# Nanobody substitutions against a fern dirigent protein

The binder covers a surface of β-strands and adjoining loops on the dirigent protein of *Adiantum capillus-veneris*, where aromatic and aliphatic side chains mingle with polar ones. It is a 116-residue nanobody, and both chains are numbered sequentially. All structures and binding effects here are computed, not measured.

Target: MPTSLEYYVHVGFALPSLGTLIAPIDSSGSTGTFGQTQLFAFNVTEGADPTSYSLGSMRGYTVQASSTADFHGVEVEVLTYDDGSLNGTISLQGLINAGTNEIAIVGGTGDFRSARGYAIITFLNSTATVALYHHQLFFL

Starting binder: QVQLVESGGGLVQPGGRLRLSCAASGFTFSYNPVQWYRQSPGTERELVAAIANDGSSTDYGDSVKGRFTISRDNAKTTVYLEMNSLKPEDTATYYCSAWEHLFQYWGRGTQVTVSS

The predicted pose of the binder on its target:
């Protein structure tokens, strides 16, 4: 198992890439975001260009779980990863806010069995329909 | 907390113009793509226009291409929809939507009515 990996995640702002599974529990006004649950399946690539080598997909969900003005998603992600040499899944979870975030690597399958560590998630840019994120994984 | 407030709707004759504004607060606006949607009674909400977080990329629904222009001013945290050559078919409630991370936020909408 490597000491680190990096890849790019392409977040589409429409079905089937991203969608609302559960509407907010309190939908009154702009404060009514608590409990909004988003389901996602994103393409993952080796380079920032969307036509670069496809490594797999990032599937999961995120739940808005802050009762204050702070934006905190509780996010669970499973990466299906195949670079032609390493093959398996990587499981990640943690708290997410805007900008750069750190979440835990909590396990894996295949070549990533017993994986532990952390990931740094960085927003890079967006088009009108797709946002680009960079993930850097650091294994212990 | 995230707020999106649309304004600039109203009644206009066919061939007329309107400019909608979507004022945003409560998030890091420069990270957020913004979209305009519209909905008429008895129809699904449809995408009208979308703009990248830095304004460098736009997308439009086929029925409004060439007539509508989306733009943004990140210093004012505002997105605009310039609507030209309006048709009766453009009559709808227009909604602003923004994304922060993976969460979607909506405004309350502004009514646009195009009739002679």
């Amino acid at each position: 198992m490597p000491t680190s990996l990096e890849y790019y995640v392409h977040v589409g702002f429409a079905l089937p890439s991203l969608g609302t599974l559960i509407a907010p529990i309190d939908s009154s006004g702009s404060t009514g975001t608590f409990g909004q649950t988003q389901l996602f399946a994103f393409n993952v690539t080796e380079g920032a260009d969307p036509t670069s080598y496809s490594l797999g997909s990032m599937r999961g969900y995120t739940v808005q779980a802050s009762s204050t003005a702070d934006f905190h998603g509780v996010e669970v992600e499973v990466l299906t990863y195949d670079d032609g040499s390493l093959n398996g899944t990587i499981s990640l979870q943690g708290l997410i806010n805007a900008g750069t975030n750190e979440i835990a690597i909590v396990g894996g399958t295949g070549d990533f069995r017993s994986a532990r560590g952390y990931a740094i998630i960085t927003f890079l840019n967006s088009t009108a329909t797709v946002a680009l994120y960079h993930h850097q994984l650091f294994f212990l | 907390q995230v707020q999106l407030v649309e304004s600039g709707g109203g009644l206009v004759q066919p061939g007329g113009r309107l400019r909608l504004s979507c004022a945003a607060s409560g998030f890091t606006f420069s990270y957020n793509p913004v979209q305009w949607y519209r909905q008429s009674p008895g129809t699904e909400r449809e995408l009208v226009a979308a703009i990248a977080n830095d304004g460098s990329s736009t997308d439009y629904g086929d029925s409004v291409k060439g007539r509508f222009t989306i733009s943004r001013d990140n210093a004012k945290t505002t997105v605009y929809l310039e609507m030209n050559s309006l048709k009766p078919e453009d009559t709808a409630t227009y909604y602003c939507s923004a994304w922060e991370h993976l969460f979607q936020y909506w405004g309350r909408g502004t009514q646009v009515t195009v009739s002679s």

## Trial 1: tyrosine in place of His101

With tyrosine in place of His101 in CDR3, binding probably improves. Histidine touches target Phe71 and Ile96 and hydrogen-bonds to target Glu75. Tyrosine keeps these contacts and also reaches target Tyr133, suggesting that the longer ring fills the site better while still satisfying the carboxylate. This becomes the baseline.

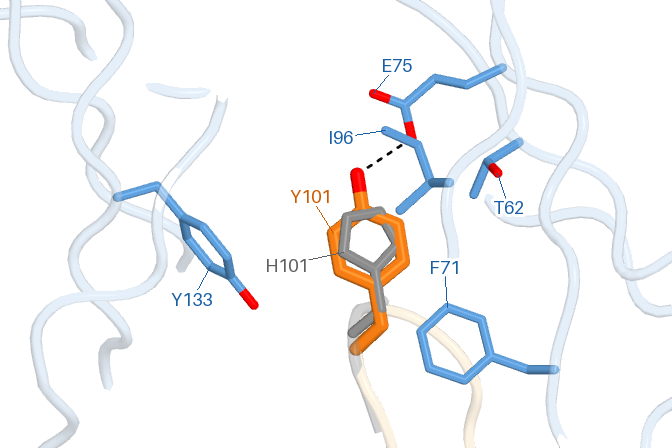
Tyrosine (orange) in place of His101 (gray), with target Phe71, Glu75, Ile96 and Tyr133 (blue). Dashes in these pictures mark polar contacts in a single prediction; a bond that most other predictions lack is treated as absent in the text.

## Trial 2: methionine in place of Ala50, leucine in place of Ala52

For this CDR2 variant, predicted affinity falls sharply. Met50 still meets target Ala128, and Leu52 adds target Ser126 to Thr127. However, binder Ser57 loses its contact with target Thr127 and its hydrogen bond to Ala128, and binder Asp59 leaves target Thr129. The added bulk may push this target loop away. The baseline stands.

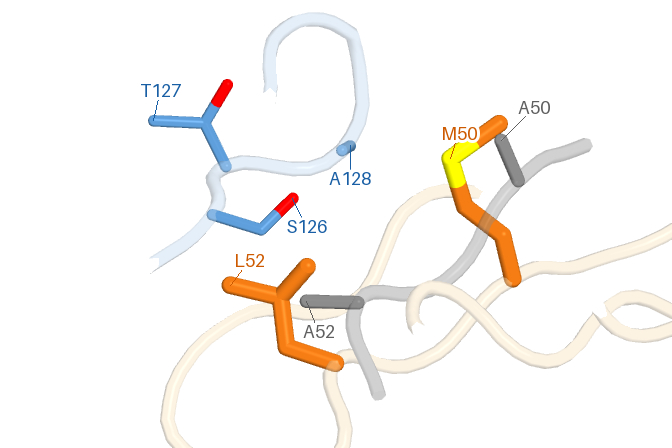
Methionine and leucine in place of Ala50 and Ala52, with target Ser126, Thr127 and Ala128.

## Trial 3: glycine in place of Glu100

Built into the baseline, glycine at this CDR3 position loosens modelled binding and is dropped. Glutamate rests against target Phe71, which glycine hardly reaches. The lost packing, or a more flexible loop, may outweigh a regained contact between binder Tyr31 and target Phe123.

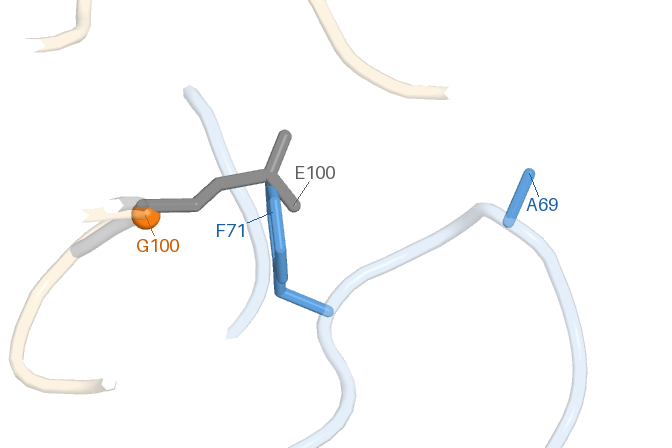
Glycine in place of Glu100, with target Ala69 and Phe71.

## Trial 4: glutamine in place of Pro33, glycine in place of Ala52

Together, these substitutions strengthen predicted binding. In CDR1, Gln33 keeps proline's contact with target Phe13 and adds a hydrogen bond to the backbone of target Ala128. Gly52 largely gives up target Thr127, while neighbouring binder Asn53 gains hydrogen bonds to the backbone of target Ser126. Better polar pairing along this stretch is a plausible cause, though neither substitution is isolated. Both enter the baseline.

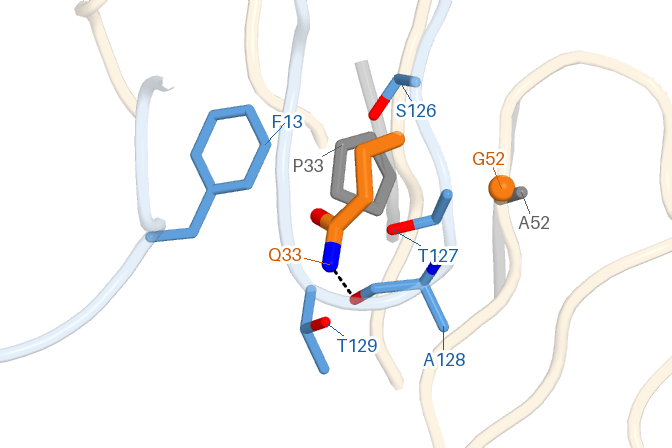
Glutamine and glycine in place of Pro33 and Ala52, with target Phe13, Ser126, Thr127 and Ala128.

## Trial 5: isoleucine in place of Tyr101, serine in place of Phe103

The computed verdict on this CDR3 pair is a loss. Ile101 lies against target Ile96, Asn97 and Ala98, without tyrosine's hydrogen bond to Glu75 or contact with Tyr133. Ser103 trades phenylalanine's broad packing for a hydrogen bond to target Gln64. Either change could be responsible, and neither is kept.

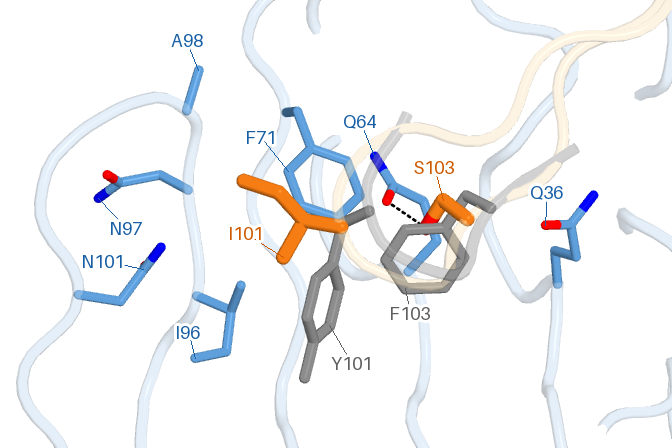
Isoleucine and serine in place of Tyr101 and Phe103, with target Gln64, Phe71, Ile96 and Asn97.

## Trial 6: leucine in place of Ala50, tyrosine in place of Ile51

For this CDR2 variant, binding probably deteriorates greatly. Leu50 stays against target Ala128, which Ile51 only grazes, and Tyr51 finds no stable partner. As in trial 2, binder Ser57 and Asp59 lose interactions with target Ala128 and Thr129. Bulk at position 50 is the shared suspect, although it is never tested alone. The baseline stands.

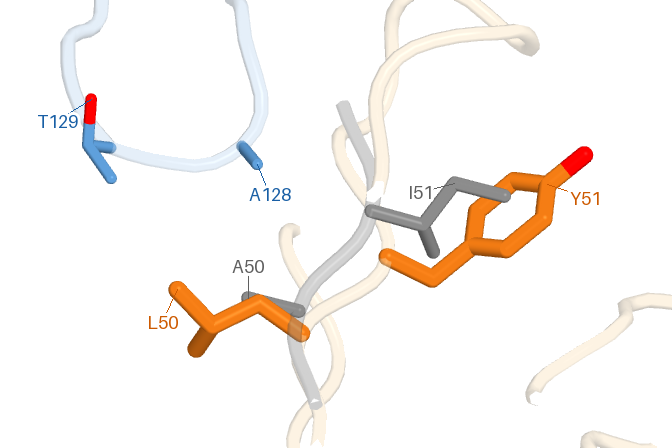
Leucine and tyrosine in place of Ala50 and Ile51, with target Ala128 and Thr129.

## Trial 7: glycine in place of Ala50

With glycine here, predicted affinity stays about level. Contact with target Ala128 fades, so alanine's methyl group seems to contribute little. Staying small may matter more than touching the target. The baseline keeps alanine.

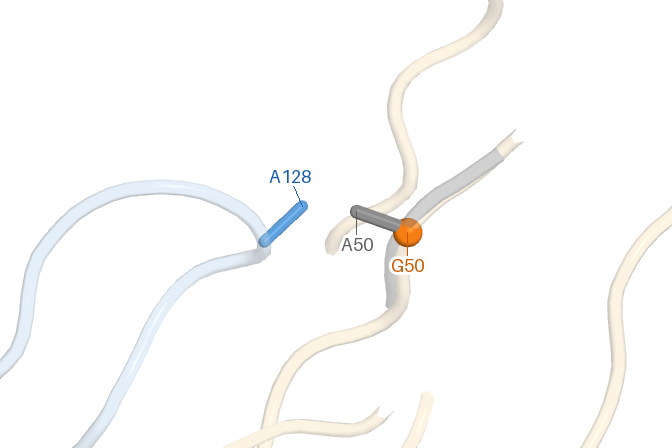
Glycine in place of Ala50, with target Ala128.

## Trial 8: threonine in place of Ile51, glutamate in place of Leu102

Introduced into the baseline, this pair loosens predicted binding and is dropped. Position 51 remains peripheral. Glu102 sits among target Leu18, Phe40 and Phe42 as leucine does, but loses target Val11 and the backbone hydrogen bond to target Gln38. It also approaches target Glu75 and Glu77. A negative charge in a greasy pocket beside other acids is the likely cost.

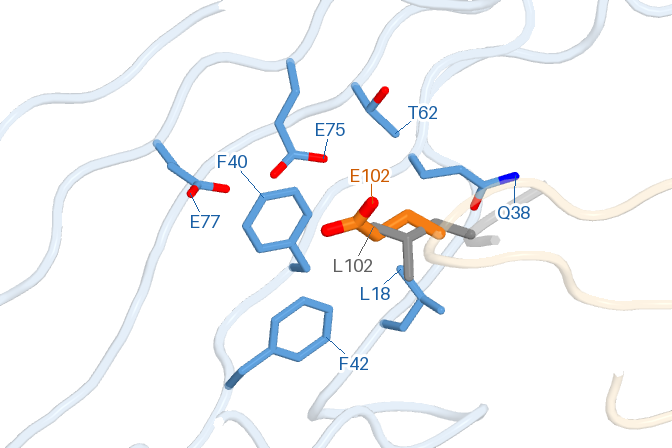
Glutamate in place of Leu102, with target Leu18, Phe40, Phe42, Glu75 and Glu77.

## Trial 9: serine in place of Phe103

Serine alone leaves predicted binding about unchanged and is not adopted. Of a target patch including Gln36, Gln38, Thr62, Gln64 and Phe71, it retains only Phe71. The ring's extensive packing thus appears dispensable, which points to Ile101 as the main liability in trial 5.

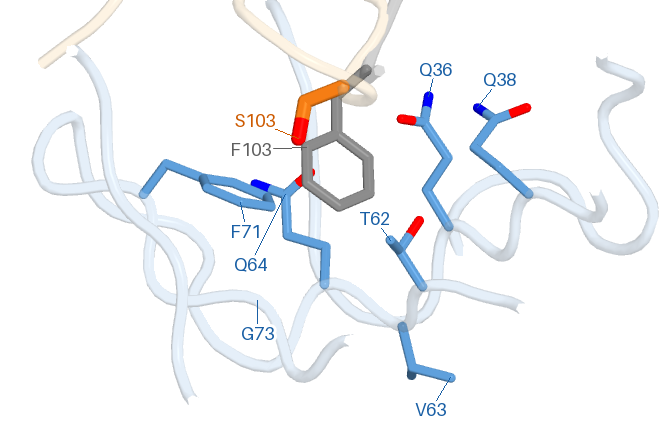
Serine in place of Phe103, with target Gln36, Gln38, Gln64 and Phe71.

## Trial 10: phenylalanine in place of Gln33, proline in place of Glu100

The computed verdict on this pair is neutral. Phe33 keeps target Phe13 and Ala128 and adds Thr129, exchanging the hydrogen bond to Ala128 for one from its backbone to target Ser126. Pro100 leaves target Phe71 and merely brushes Ala98. Gains and losses may cancel, and the baseline stands.

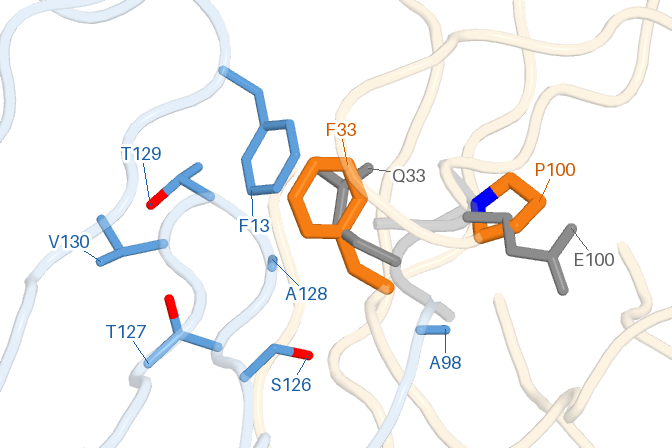
Phenylalanine and proline in place of Gln33 and Glu100, with target Phe13, Ala98, Ser126 and Ala128.

## Trial 11: valine in place of Ile51, lysine in place of Phe103

For this variant, binding probably persists much as before. Val51, like isoleucine, only skims target Ala128. Lys103 keeps target Gln64 and Phe71 and adds Thr33, but sheds the ring's other contacts, again suggesting a tolerant position. Neither substitution is kept.

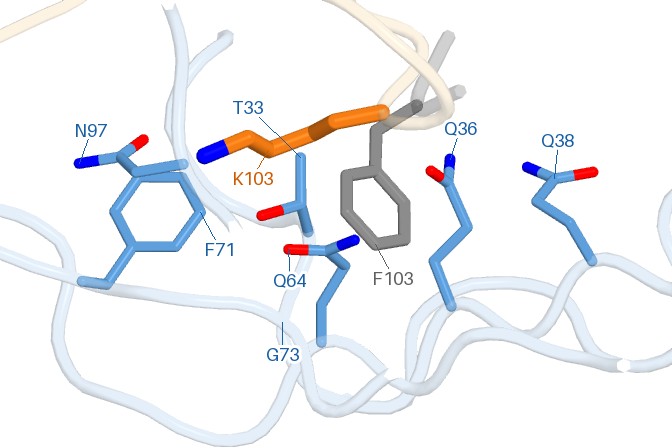
Lysine in place of Phe103, with target Thr33, Gln64 and Phe71.

## Trial 12: isoleucine in place of Ser57, aspartate in place of Tyr105

For this pair, predicted affinity falls. In CDR2, Ile57 still touches target Thr127 but lacks serine's hydrogen bond to the Ala128 backbone. In CDR3, Asp105 still meets target Thr33, with a small charged group replacing a ring. Either the lost bond or the added charge could explain the drop, and the baseline stands.

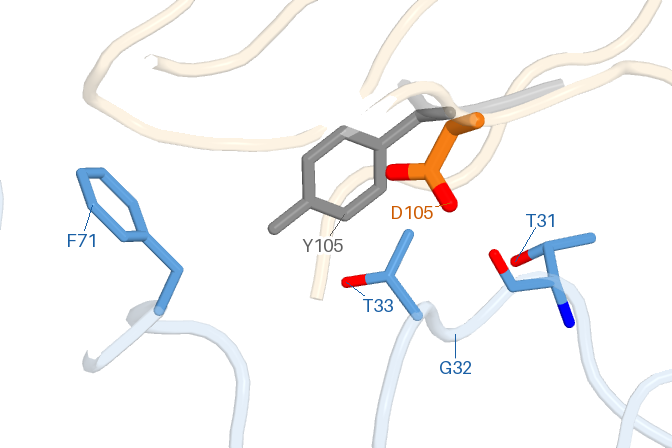
Aspartate in place of Tyr105, with target Thr31, Thr33 and Phe71.

## Trial 13: lysine in place of Tyr31, glycine in place of Ser56

Built into the baseline, these substitutions roughly preserve modelled binding. In CDR1, Lys31 leans on target Phe123 as tyrosine does, perhaps through its aliphatic stem. Position 56 in CDR2 has no lasting target contact either way. Neither is carried forward.

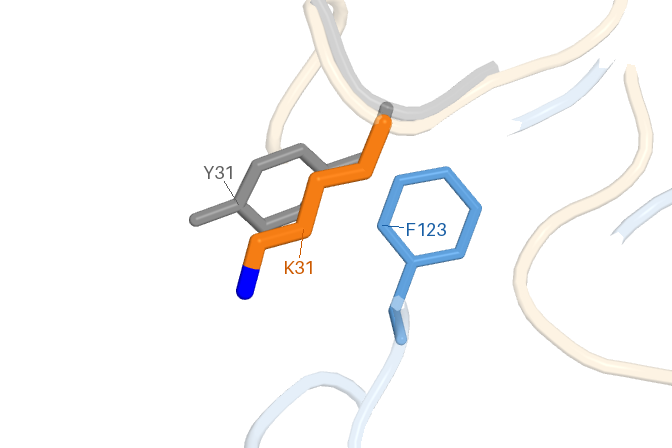
Lysine in place of Tyr31, with target Phe123.

## Trial 14: glycine in place of Glu100, leucine in place of Phe103

This pair strengthens predicted binding and joins the baseline. Gly100 gives up target Phe71. Leu103 keeps target Gln64, Phe71 and Gly73 but shifts from Gln36, Gln38 and Thr62 toward His72, Ile96 and Asn97. Binder Trp99 gains target Gln38, and binder Tyr101 gains target Ile121 and a backbone hydrogen bond to target Tyr133.

Glycine alone is unfavorable in trial 3, on an earlier baseline, so its effect appears to depend on context. Added flexibility and a smaller residue at 103 may together let CDR3 reseat.

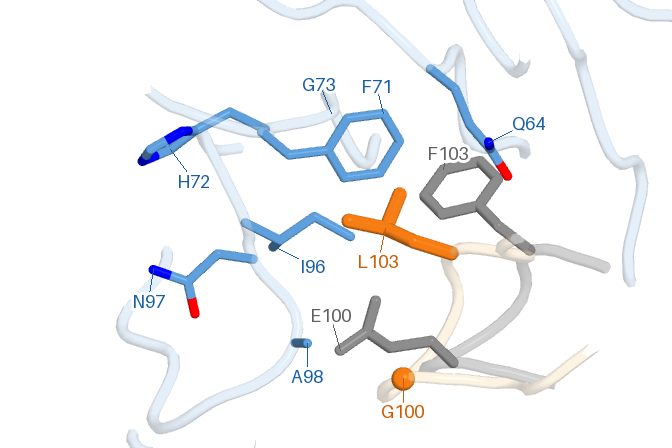
Glycine and leucine in place of Glu100 and Phe103, with target Gln64, Phe71, His72, Ile96 and Asn97.

## Trial 15: glutamate in place of Tyr31, phenylalanine in place of Leu103

The computed verdict on this pair is neutral, and neither is kept. Glu31 maintains contact with target Phe123. Phe103 loses target Ile96 and Asn97 but stays beside His72 without returning to Gln36 and Gln38. The rearranged loop therefore seems not to require leucine.

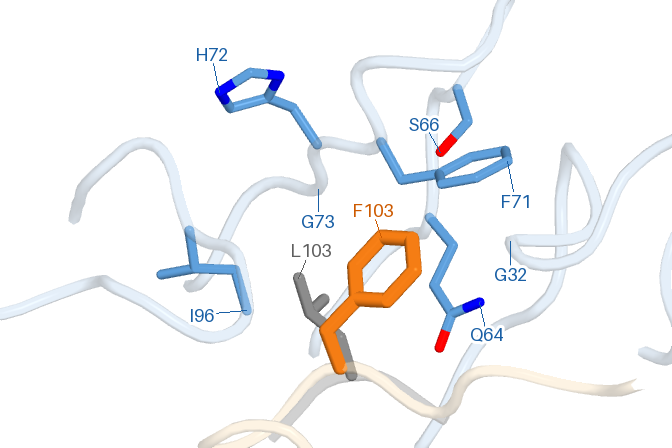
Phenylalanine in place of Leu103, with target Gln64, Phe71, His72 and Gly73.

## The resulting design

The best design comes from trial 14 and carries Gln33, Gly52, Gly100, Tyr101 and Leu103. It is predicted to bind far better than the start, with a confidently modelled interface.

Final binder: QVQLVESGGGLVQPGGRLRLSCAASGFTFSYNQVQWYRQSPGTERELVAAIGNDGSSTDYGDSVKGRFTISRDNAKTTVYLEMNSLKPEDTATYYCSAWGYLLQYWGRGTQVTVSS

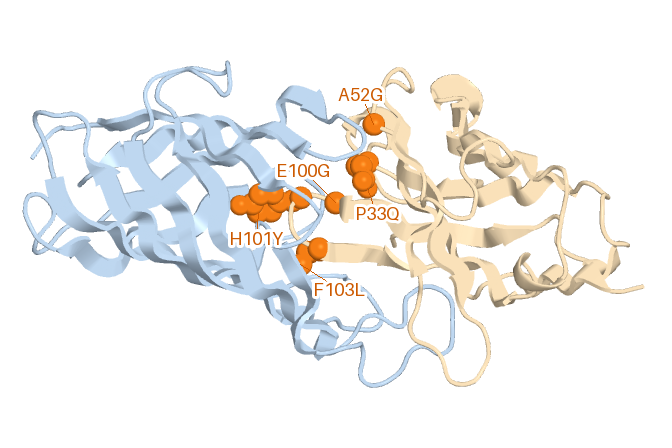
The final complex, with the target pale blue, the binder pale orange and side chains that differ from the start as orange spheres.

## What this target wants

The predictions favor a CDR3 anchored by a hydrogen-bonding aromatic at binder position 101, facing target Glu75 and Tyr133, and a hydrophobic residue at 102, against target Phe40 and Phe42. Binder Trp99 covers target Phe13 and Leu18, though it is never varied. Along target Ser126 to Thr129, they favor small binder residues at 50 and 52, with Gln33, Asn53 and Ser57 bonding to the target backbone.

Binder positions 31 and 103 accept varied chemistry, while glycine at 100 is favored only in combination. The changes to avoid, mostly inferred from paired substitutions, are bulk at 50, an aliphatic replacement for Tyr101, negative charge at 102, and isoleucine at 57 together with aspartate at 105.